Interviewer: The target is ribosomal protein L17 of the 50S subunit, from Termititenax, possibly just one domain of it.

Its sequence is: MRHKYGYNKLHKPTDQRIAMLKSLAVAVFRHNRVETTEARAKELRKMVDGIITLVKKGDLSSRRRVISLLLGDKDLVKQLYAGKERFGKRSSGYSRLIQAGQRRGDAAKMVLFELVDAAA

The starting nanobody is: QVQLQESGGGLVQPGGSLRLSCAASGTIASLFEMGWYRQAPGKERELVASIEFDGSTNYAESVEGRFTISRDNVKNTLYLQMNSLKPEDTAMYYCRDNVLGSWGQGTQVTVSS

A model of the two together, with the target as the first chain:
Amino acid sequence: MRHKYGYNKLHKPTDQRIAMLKSLAVAVFRHNRVETTEARAKELRKMVDGIITLVKKGDLSSRRRVISLLLGDKDLVKQLYAGKERFGKRSSGYSRLIQAGQRRGDAAKMVLFELVDAAA
Amino acid sequence: QVQLQESGGGLVQPGGSLRLSCAASGTIASLFEMGWYRQAPGKERELVASIEFDGSTNYAESVEGRFTISRDNVKNTLYLQMNSLKPEDTAMYYCRDNVLGSWGQGTQVTVSS
Repeated sequence: MRHKYGYNKLHKPTDQRIAMLKSLAVAVFRHNRVETTEARAKELRKMVDGIITLVKKGDLSSRRRVISLLLGDKDLVKQLYAGKERFGKRSSGYSRLIQAGQRRGDAAKMVLFELVDAAA
Repeated sequence: QVQLQESGGGLVQPGGSLRLSCAASGTIASLFEMGWYRQAPGKERELVASIEFDGSTNYAESVEGRFTISRDNVKNTLYLQMNSLKPEDTAMYYCRDNVLGSWGQGTQVTVSS
């Protein structure tokens, strides 16, 4: 006799992971650094770079997308646009990952994800 | 900046219960991977319980079945329900934001006759 797992969970795994990444992005832009797993940090870098690209583009549709990606935090978005010169002209390299050891239990590699300015 | 303030500690008899609270200021909705830690005199700080973004929980073996971590995202508050308390649970209890690496100041729990 076989049982299927319930299809009807409250949230799909993809929706939870995207929500988690958006929340990490808010934390990075607010606090400059977060602790997370290396796997999450690689995904976060893609999202952070995408947000910065949209900020540099500067049109209305891009700004609406940034607001959505940053969970509707309009004050953060306003601050980010006001300071967009910090990112310079390059298209990447806005973050660094600093090894922070392994998490107990599952041995996940932990990193500090930190924004860096492109001032040079 | 995240600020964490613990409360709810105190003196209790063995077998008793306490509920610790940790009030967090700042954005809680999606970023709070949180933990309760404790430090007994002469010992290193140890993880007691943690809660991940998706609500998954982890417990130290010494407290599993007796302690329950939970959070209220509306009130930005983390809880630790401690039942069947033992003298070996006596320690300073700290709340930590495991995303930002921030600590509270701690609340003392003392279990004695």

What is the site like?

Designer: It combines a helical patch around target Met20, Ser23 and Leu24, a strand carrying Glu35, and the basic residues Arg40, Arg103 and Arg104. Nanobody Val99, in CDR3, rests against target Leu24 and Val34 and makes a backbone-to-backbone hydrogen bond with Glu35. Numbering is sequential along each chain, not an antibody scheme. All structures and binding outcomes here are computed predictions, not measurements.

Interviewer: Each design changes the template, the best nanobody so far. What about p.Glu52Asp with p.Gly101Arg? Glu52 has no steady contact, and Gly101 grazes target Glu35.

Designer: Predicted binding is essentially unchanged, so the template stays. Arg101 lies against target Leu112 and forms a salt bridge with Glu35, but nanobody Arg96 loses its own bridge there, suggesting an exchange of partners. Asp52 pairs with target Arg40 and Arg103, while nanobody Phe53 leaves target Ala19.

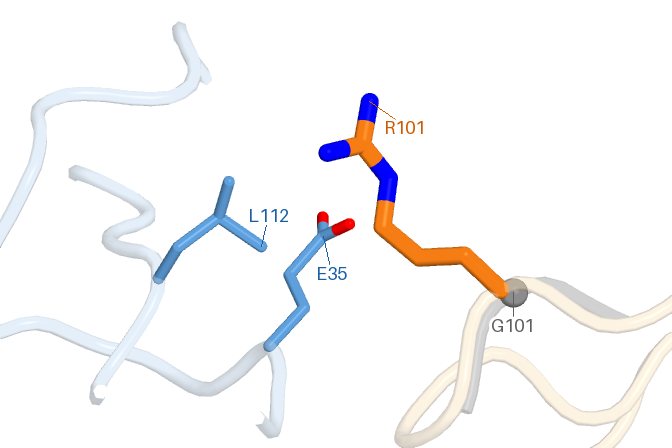
The p.Gly101Arg change, with the old residue gray, the new one orange, and target Glu35 and Leu112 blue. Here and below, any dashes link polar atoms that lie close in one sampled model; the discussion ignores those that don't recur across predictions.

Interviewer: And p.Glu52Asp with p.Asn98Leu? Asn98 only brushes target Glu35.

Designer: This is expected to be a much weaker binder, and no reliable pose emerges. Since Asp52 is tolerated in the previous design, suspicion falls on the hydrophobic leucine replacing a small polar residue.

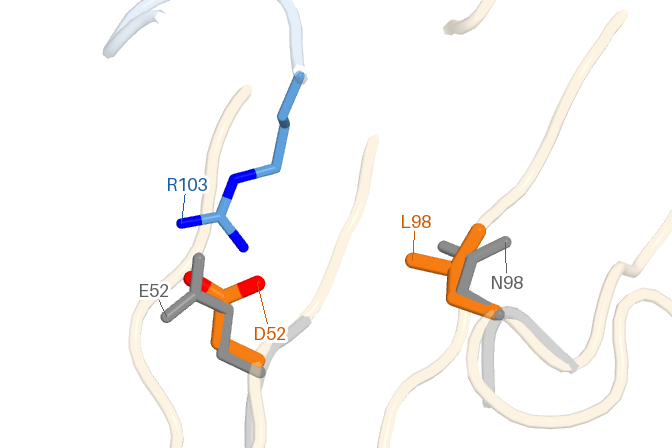
Changes p.Glu52Asp and p.Asn98Leu laid onto the template's pose, with target Arg103.

Interviewer: What about p.Arg96Glu and p.Leu100Lys in CDR3? Arg96 pairs with target Glu35, and Leu100 leans on target His31.

Designer: Predicted binding is sharply reduced, with the nanobody's placement uncertain. Glu96 would face another acid, and lysine would put charge into a packing contact. Either could be responsible.

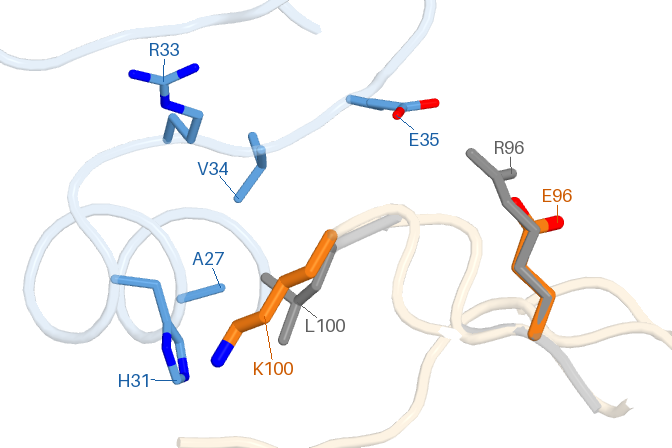
Changes p.Arg96Glu and p.Leu100Lys overlaid on the template's pose, near target His31 and Glu35.

Interviewer: How do p.Glu33Ile and p.Phe53Ile fare? Glu33, in CDR1, bridges to target Arg40, and Phe53, in CDR2, covers target Ala19 and Met20.

Designer: They are predicted to be very damaging. There is no dependable pose, but removing a charge pair and an aromatic surface together is a plausible cause.

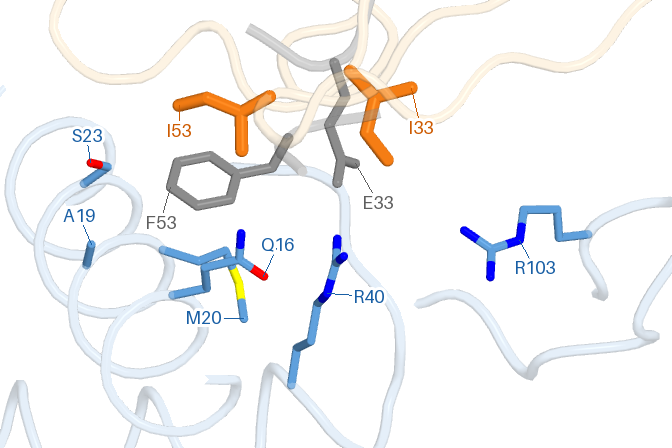
Changes p.Glu33Ile and p.Phe53Ile laid onto the template's pose, with target Ala19, Met20 and Arg40.

Interviewer: Consider p.Phe32Ile, p.Glu52Asp and p.Phe53Tyr. Of the old residues, only Phe53 has steady contacts, with target Ala19 and Met20.

Designer: Predicted binding is improved, and all three enter the template. In a shifted pose, Ile32 sits on target Met20, Ser23 and Leu24, Asp52 pairs with target Arg40, and Tyr53 spans target Gln16, Arg17, Met20 and Arg40. Nanobody Glu33 switches to target Arg103, while nanobody Glu44 and Glu46 reach target Arg104. Tyrosine's ring and hydroxyl may suit this partly polar surface, though the credit cannot be divided.

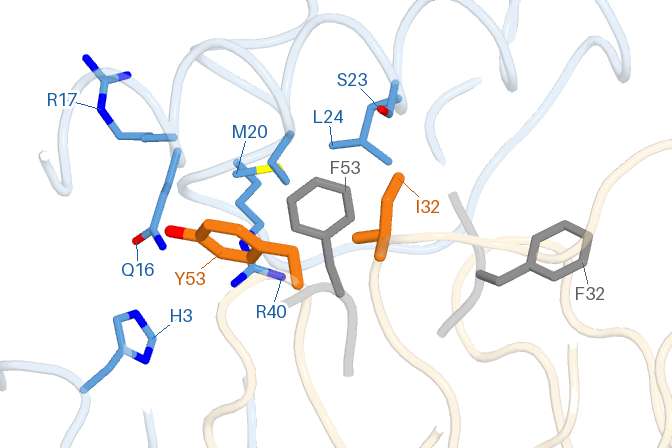
Changes p.Phe32Ile and p.Phe53Tyr among target Gln16, Arg17, Met20, Ser23, Leu24 and Arg40.

Interviewer: What follows from p.Ile32Ala and p.Gly55Met? Ile32 touches that target helix, whereas Gly55 has no regular partner.

Designer: The pair is predicted to destabilize the complex greatly. The pose moves, neither new residue holds a contact, and nanobody Tyr53 leaves target Arg40. Alanine probably gives up helix packing with too little in return, and methionine may strain CDR2.

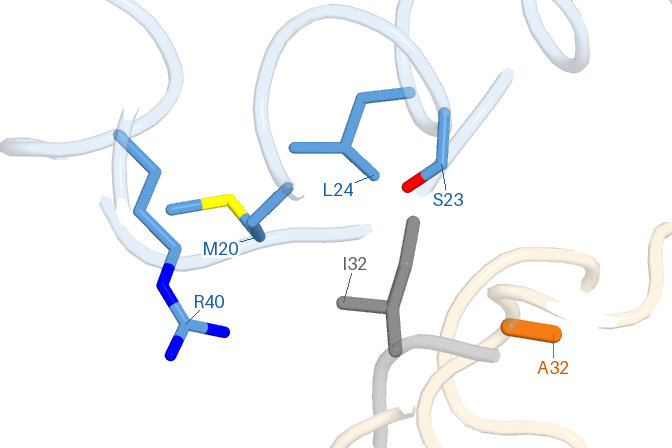
The p.Ile32Ala change beside target Met20, Ser23 and Leu24.

Interviewer: And p.Ser56His with p.Asn98Trp? Ser56 has no lasting contact, and Asn98 skims target Glu35 and Arg103.

Designer: A far weaker binder is expected, with no trustworthy pose. Tryptophan may be too bulky for this part of CDR3, although the histidine could contribute.

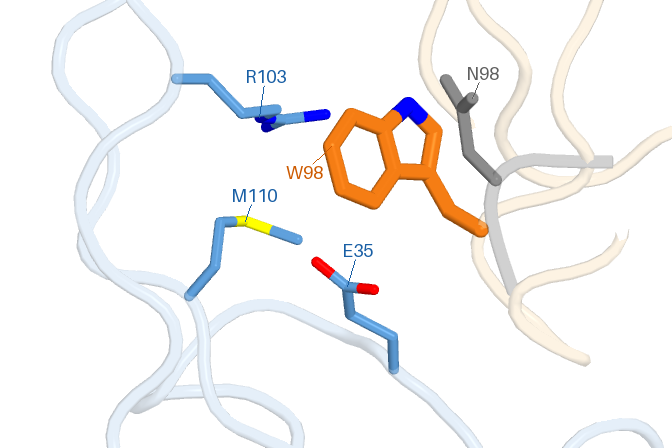
The p.Asn98Trp change with target Glu35, Arg103 and Met110.

Interviewer: What about p.Ile32Leu, on the target helix, and p.Arg96Lys, at the bridge to target Glu35?

Designer: They are predicted to be tolerated, without a gain, so the template stands. Leu32 keeps the same helix contacts in a shifted pose. Lys96 loses the bridge, while nanobody Glu33 regains target Arg40. The lost bridge may be dispensable, or compensated.

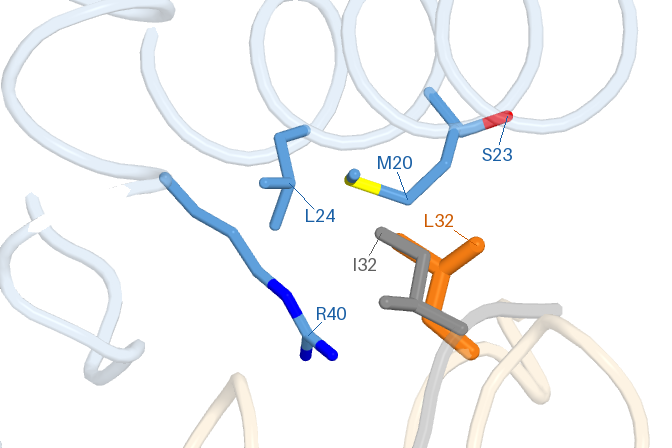
The p.Ile32Leu change against target Met20, Ser23 and Leu24.

Interviewer: Suppose that helix contact gets p.Ile32Phe, alongside p.Asn98Phe at the edge of target Glu35 and Arg103.

Designer: Predicted binding is greatly reduced. Phe32 still meets the same helix residues, and Phe98 lies on target Arg103, which loses its bridge to nanobody Glu33. The ring may be displacing a useful charge pair, but neither change is isolated.

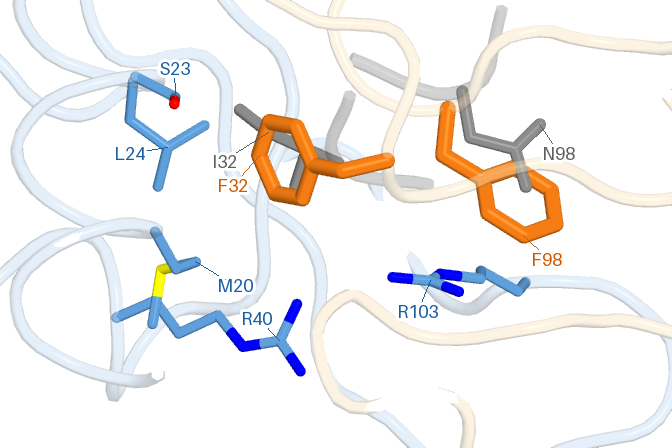
Changes p.Ile32Phe and p.Asn98Phe with target Met20, Ser23, Leu24 and Arg103.

Interviewer: Within CDR1, what do p.Ile28Leu and p.Ile32Gln do? Ile28 has no steady partner, while Ile32 covers target Met20, Ser23 and Leu24.

Designer: This is expected to be a stronger binder and becomes the template. The pose shifts, and Gln32 only grazes the helix, but Leu28 settles on target Ser23 and Val26, and nanobody Leu31 also reaches Ser23. Nanobody Asp52 adds a bridge to target Arg103. Nanobody Asn58 hydrogen-bonds to the backbone of target Arg104, which the framework glutamates release. Packing seems to be redistributed along the loop, perhaps making a polar residue 32 affordable.

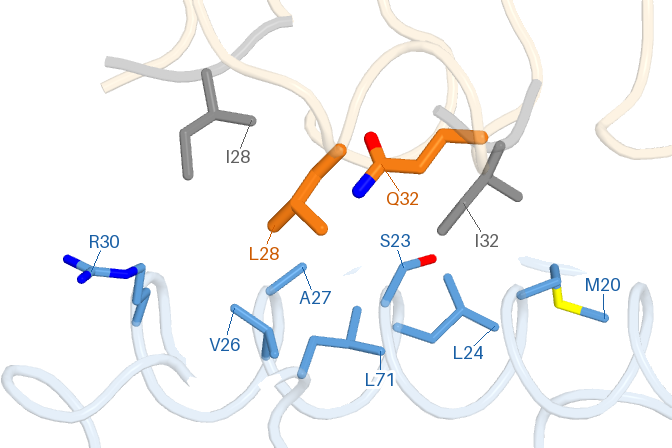
Changes p.Ile28Leu and p.Ile32Gln near target Ser23, Val26 and Ala27.

Interviewer: How about p.Asp52Phe and p.Tyr59Arg? Asp52 pairs with target Arg40 and Arg103, and Tyr59 has no stable contact.

Designer: They are predicted to be highly damaging. Phe52 contacts target Met20, Leu24 and Arg40, Arg59 finds no partner, and nanobody Leu28 and Leu31 lose helix contacts as the pose moves. The new packing apparently cannot repay those losses and two salt bridges.

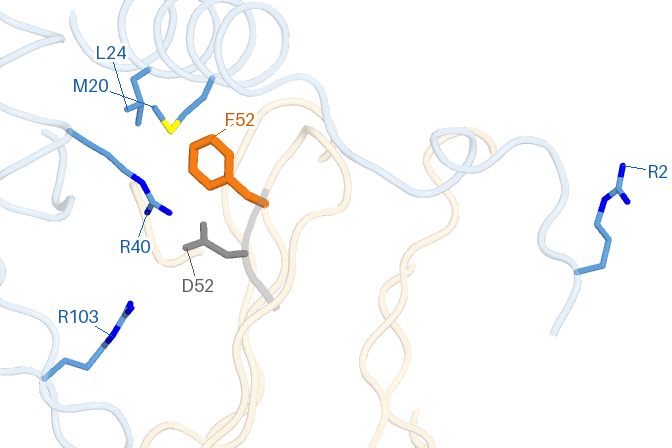
The p.Asp52Phe change among target Met20, Leu24, Arg40 and Arg103.

Interviewer: And p.Asn58Tyr with p.Gly101Arg? Asn58 bonds to the backbone of target Arg104, while Gly101 now has no steady contact.

Designer: These are predicted to stabilize the complex, and both are carried forward. Tyr58 lies across target Arg104 and Gly105. Arg101 rests on target Glu35 and Leu112, forming a salt bridge with the glutamate. Both plausibly extend the interface without costing contacts elsewhere. The earlier design with Arg101 shows no gain, so Tyr58 or the different context may matter.

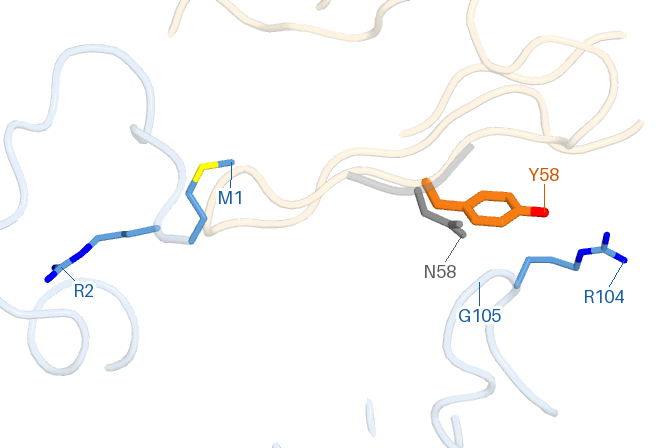
The p.Asn58Tyr change beside target Arg104 and Gly105.

Interviewer: Take p.Gln32Glu, p.Asp52Gly and p.Gly55Arg. Gln32 brushes target Ser23 and Ala27, Asp52 holds two target arginines, and Gly55 has no partner.

Designer: Predicted binding is severely reduced, and the pose is unresolved. Removing the acid between those arginines while adding positive charge nearby is a likely problem.

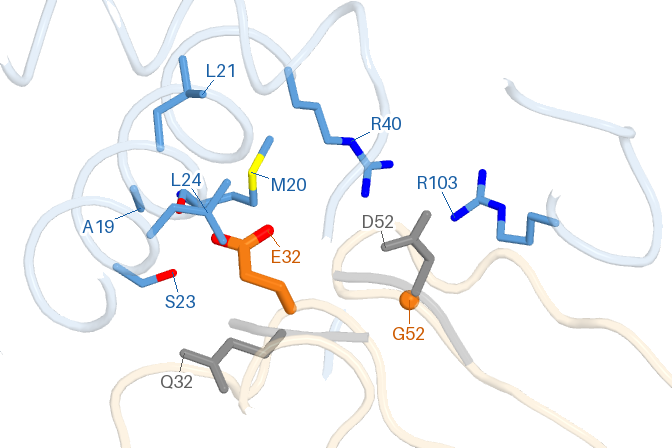
Changes p.Gln32Glu and p.Asp52Gly overlaid on the template's pose, with target Ser23, Arg40 and Arg103.

Interviewer: What of p.Ser30Met and p.Tyr53Arg? Ser30 lacks a steady contact, and Tyr53 spans target Gln16, Arg17, Met20 and Arg40.

Designer: That design is expected to be a much weaker binder. It cannot be placed reliably, but Arg53 would probably be repelled by the two target arginines.

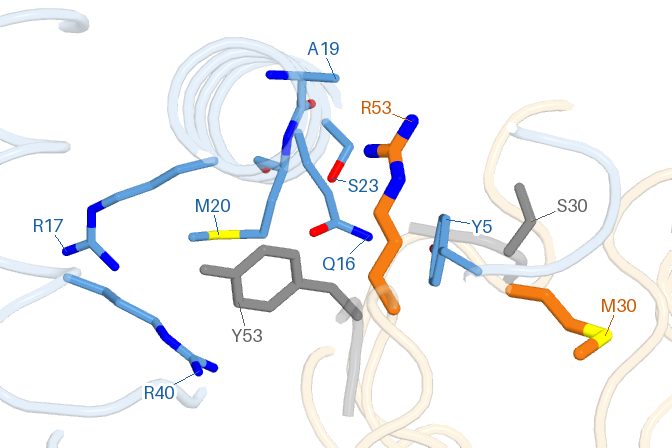
Changes p.Ser30Met and p.Tyr53Arg laid onto the template's pose, near target Gln16, Arg17, Met20 and Arg40.

Interviewer: What happens with p.Gly55Asp and p.Asn98Asp? Gly55 has no partner, and Asn98 lightly touches target Glu35.

Designer: They are predicted to destabilize the complex substantially. Neither acid finds a salt bridge, and the shifted pose takes nanobody Leu28 off the helix as Gln32 moves onto it. Repulsion between Asp98 and target Glu35 is possible, as is an altered CDR2 shape.

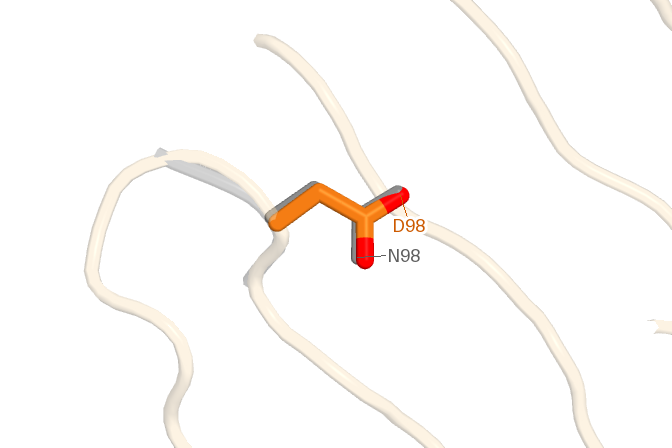
The p.Asn98Asp change, with no target residue close enough to draw.

Interviewer: And p.Ser56His with p.Tyr58Glu? Ser56 has no regular contact, while Tyr58 covers target Arg104 and Gly105.

Designer: Predicted binding is heavily reduced, leaving no credible pose. Despite its complementary charge, glutamate may be a poor substitute for a flat ring there. His56 also appears in another unfavorable design, so it may share the blame.

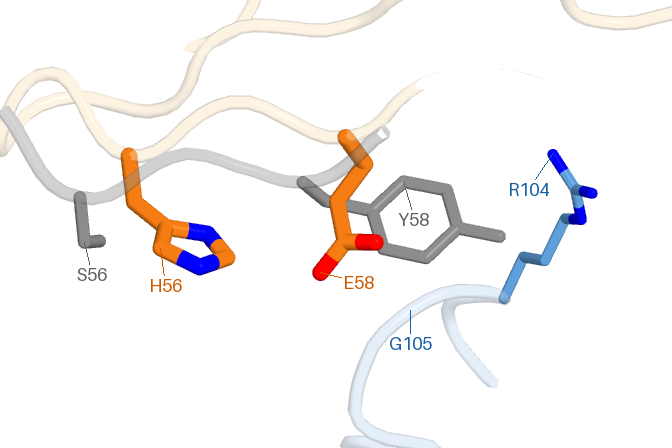
Changes p.Ser56His and p.Tyr58Glu with target Arg104 and Gly105.

Interviewer: What if that same contact gets p.Tyr58Met, together with p.Asp54Met? Asp54 just reaches target Gln16.

Designer: The combination is predicted to be very damaging, again without a settled pose. Flexible methionine may not reproduce the ring's packing, and losing an acid could matter near this basic surface.

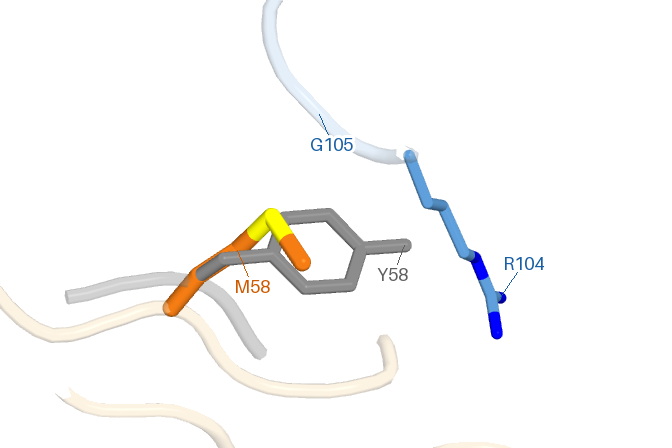
The p.Tyr58Met change next to target Arg104 and Gly105.

Interviewer: How about p.Leu28Ile and p.Tyr53Ile? Leu28 touches target Ser23 and Val26, and Tyr53 covers the patch around target Met20.

Designer: A far weaker binder is expected. The pose shifts, Ile28 has no steady contact, Ile53 keeps only target Met20, and nanobody Leu31 loses its helix packing. Isoleucine branches close to the backbone and may lack the reach needed at either position.

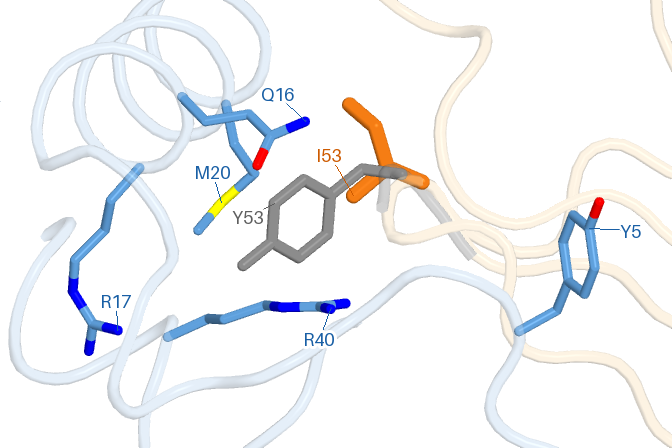
The p.Tyr53Ile change with target Gln16, Arg17, Met20 and Arg40.

Interviewer: And p.Gln32Met with p.Asn98His? Gln32 skims target Ser23 and Ala27, and Asn98 skims target Glu35.

Designer: Predicted binding is reduced, though less drastically. Met32 settles on target Ser23 and Leu24, but the pose moves and nanobody Leu28 and Leu31 lose helix contacts. His98 remains marginal. Position 32 may compete with Leu28 for the helix, although histidine's effect cannot be separated.

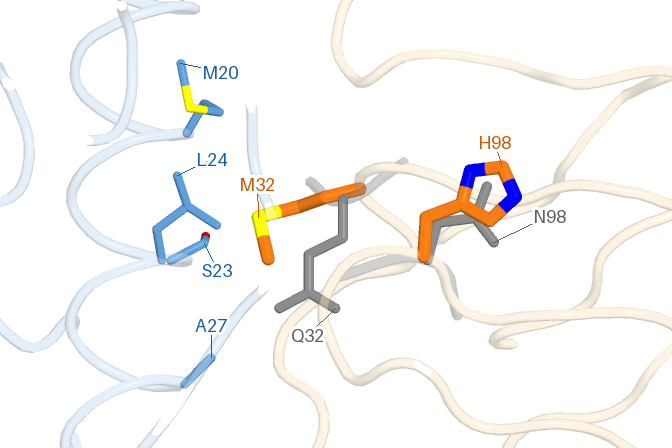
Changes p.Gln32Met and p.Asn98His with target Met20, Ser23, Leu24 and Ala27.

Interviewer: Which design is best overall?

Designer: The template carrying p.Ile28Leu, p.Phe32Gln, p.Glu52Asp, p.Phe53Tyr, p.Asn58Tyr and p.Gly101Arg. Its predicted binding is greatly improved over the start, and its interface is modelled with confidence.

Its sequence is: QVQLQESGGGLVQPGGSLRLSCAASGTLASLQEMGWYRQAPGKERELVASIDYDGSTYYAESVEGRFTISRDNVKNTLYLQMNSLKPEDTAMYYCRDNVLRSWGQGTQVTVSS

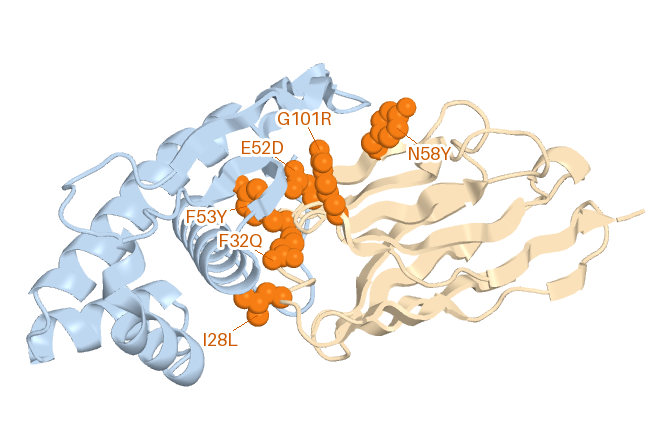
The whole final complex, with the target pale blue, the nanobody pale orange, and side chains that differ from the start as orange spheres.

Interviewer: What does this target want from a binder?

Designer: The predictions favor leucines at nanobody positions 28 and 31 against the target helix, and acids at 33 and 52 facing target Arg103, with Asp52 also reaching target Arg40. They favor tyrosine at 53 over target Met20 and its polar neighbors, and at 58 against target Arg104, which framework Leu47 also touches. In CDR3, hydrophobic Val99 and Leu100 cover target Leu24, Val34 and His31, while Arg101 pairs with target Glu35.

Because the changes come in groups, individual preferences remain inferences. Still, the predictions argue against removing the acid at 52, replacing the ring at 53 or 58, or gaining packing at 32 at the expense of Leu28. They also favor leaving nanobody Gly55 and Asn98 alone: every design replacing either has reduced predicted binding, which their sparse contacts do not explain.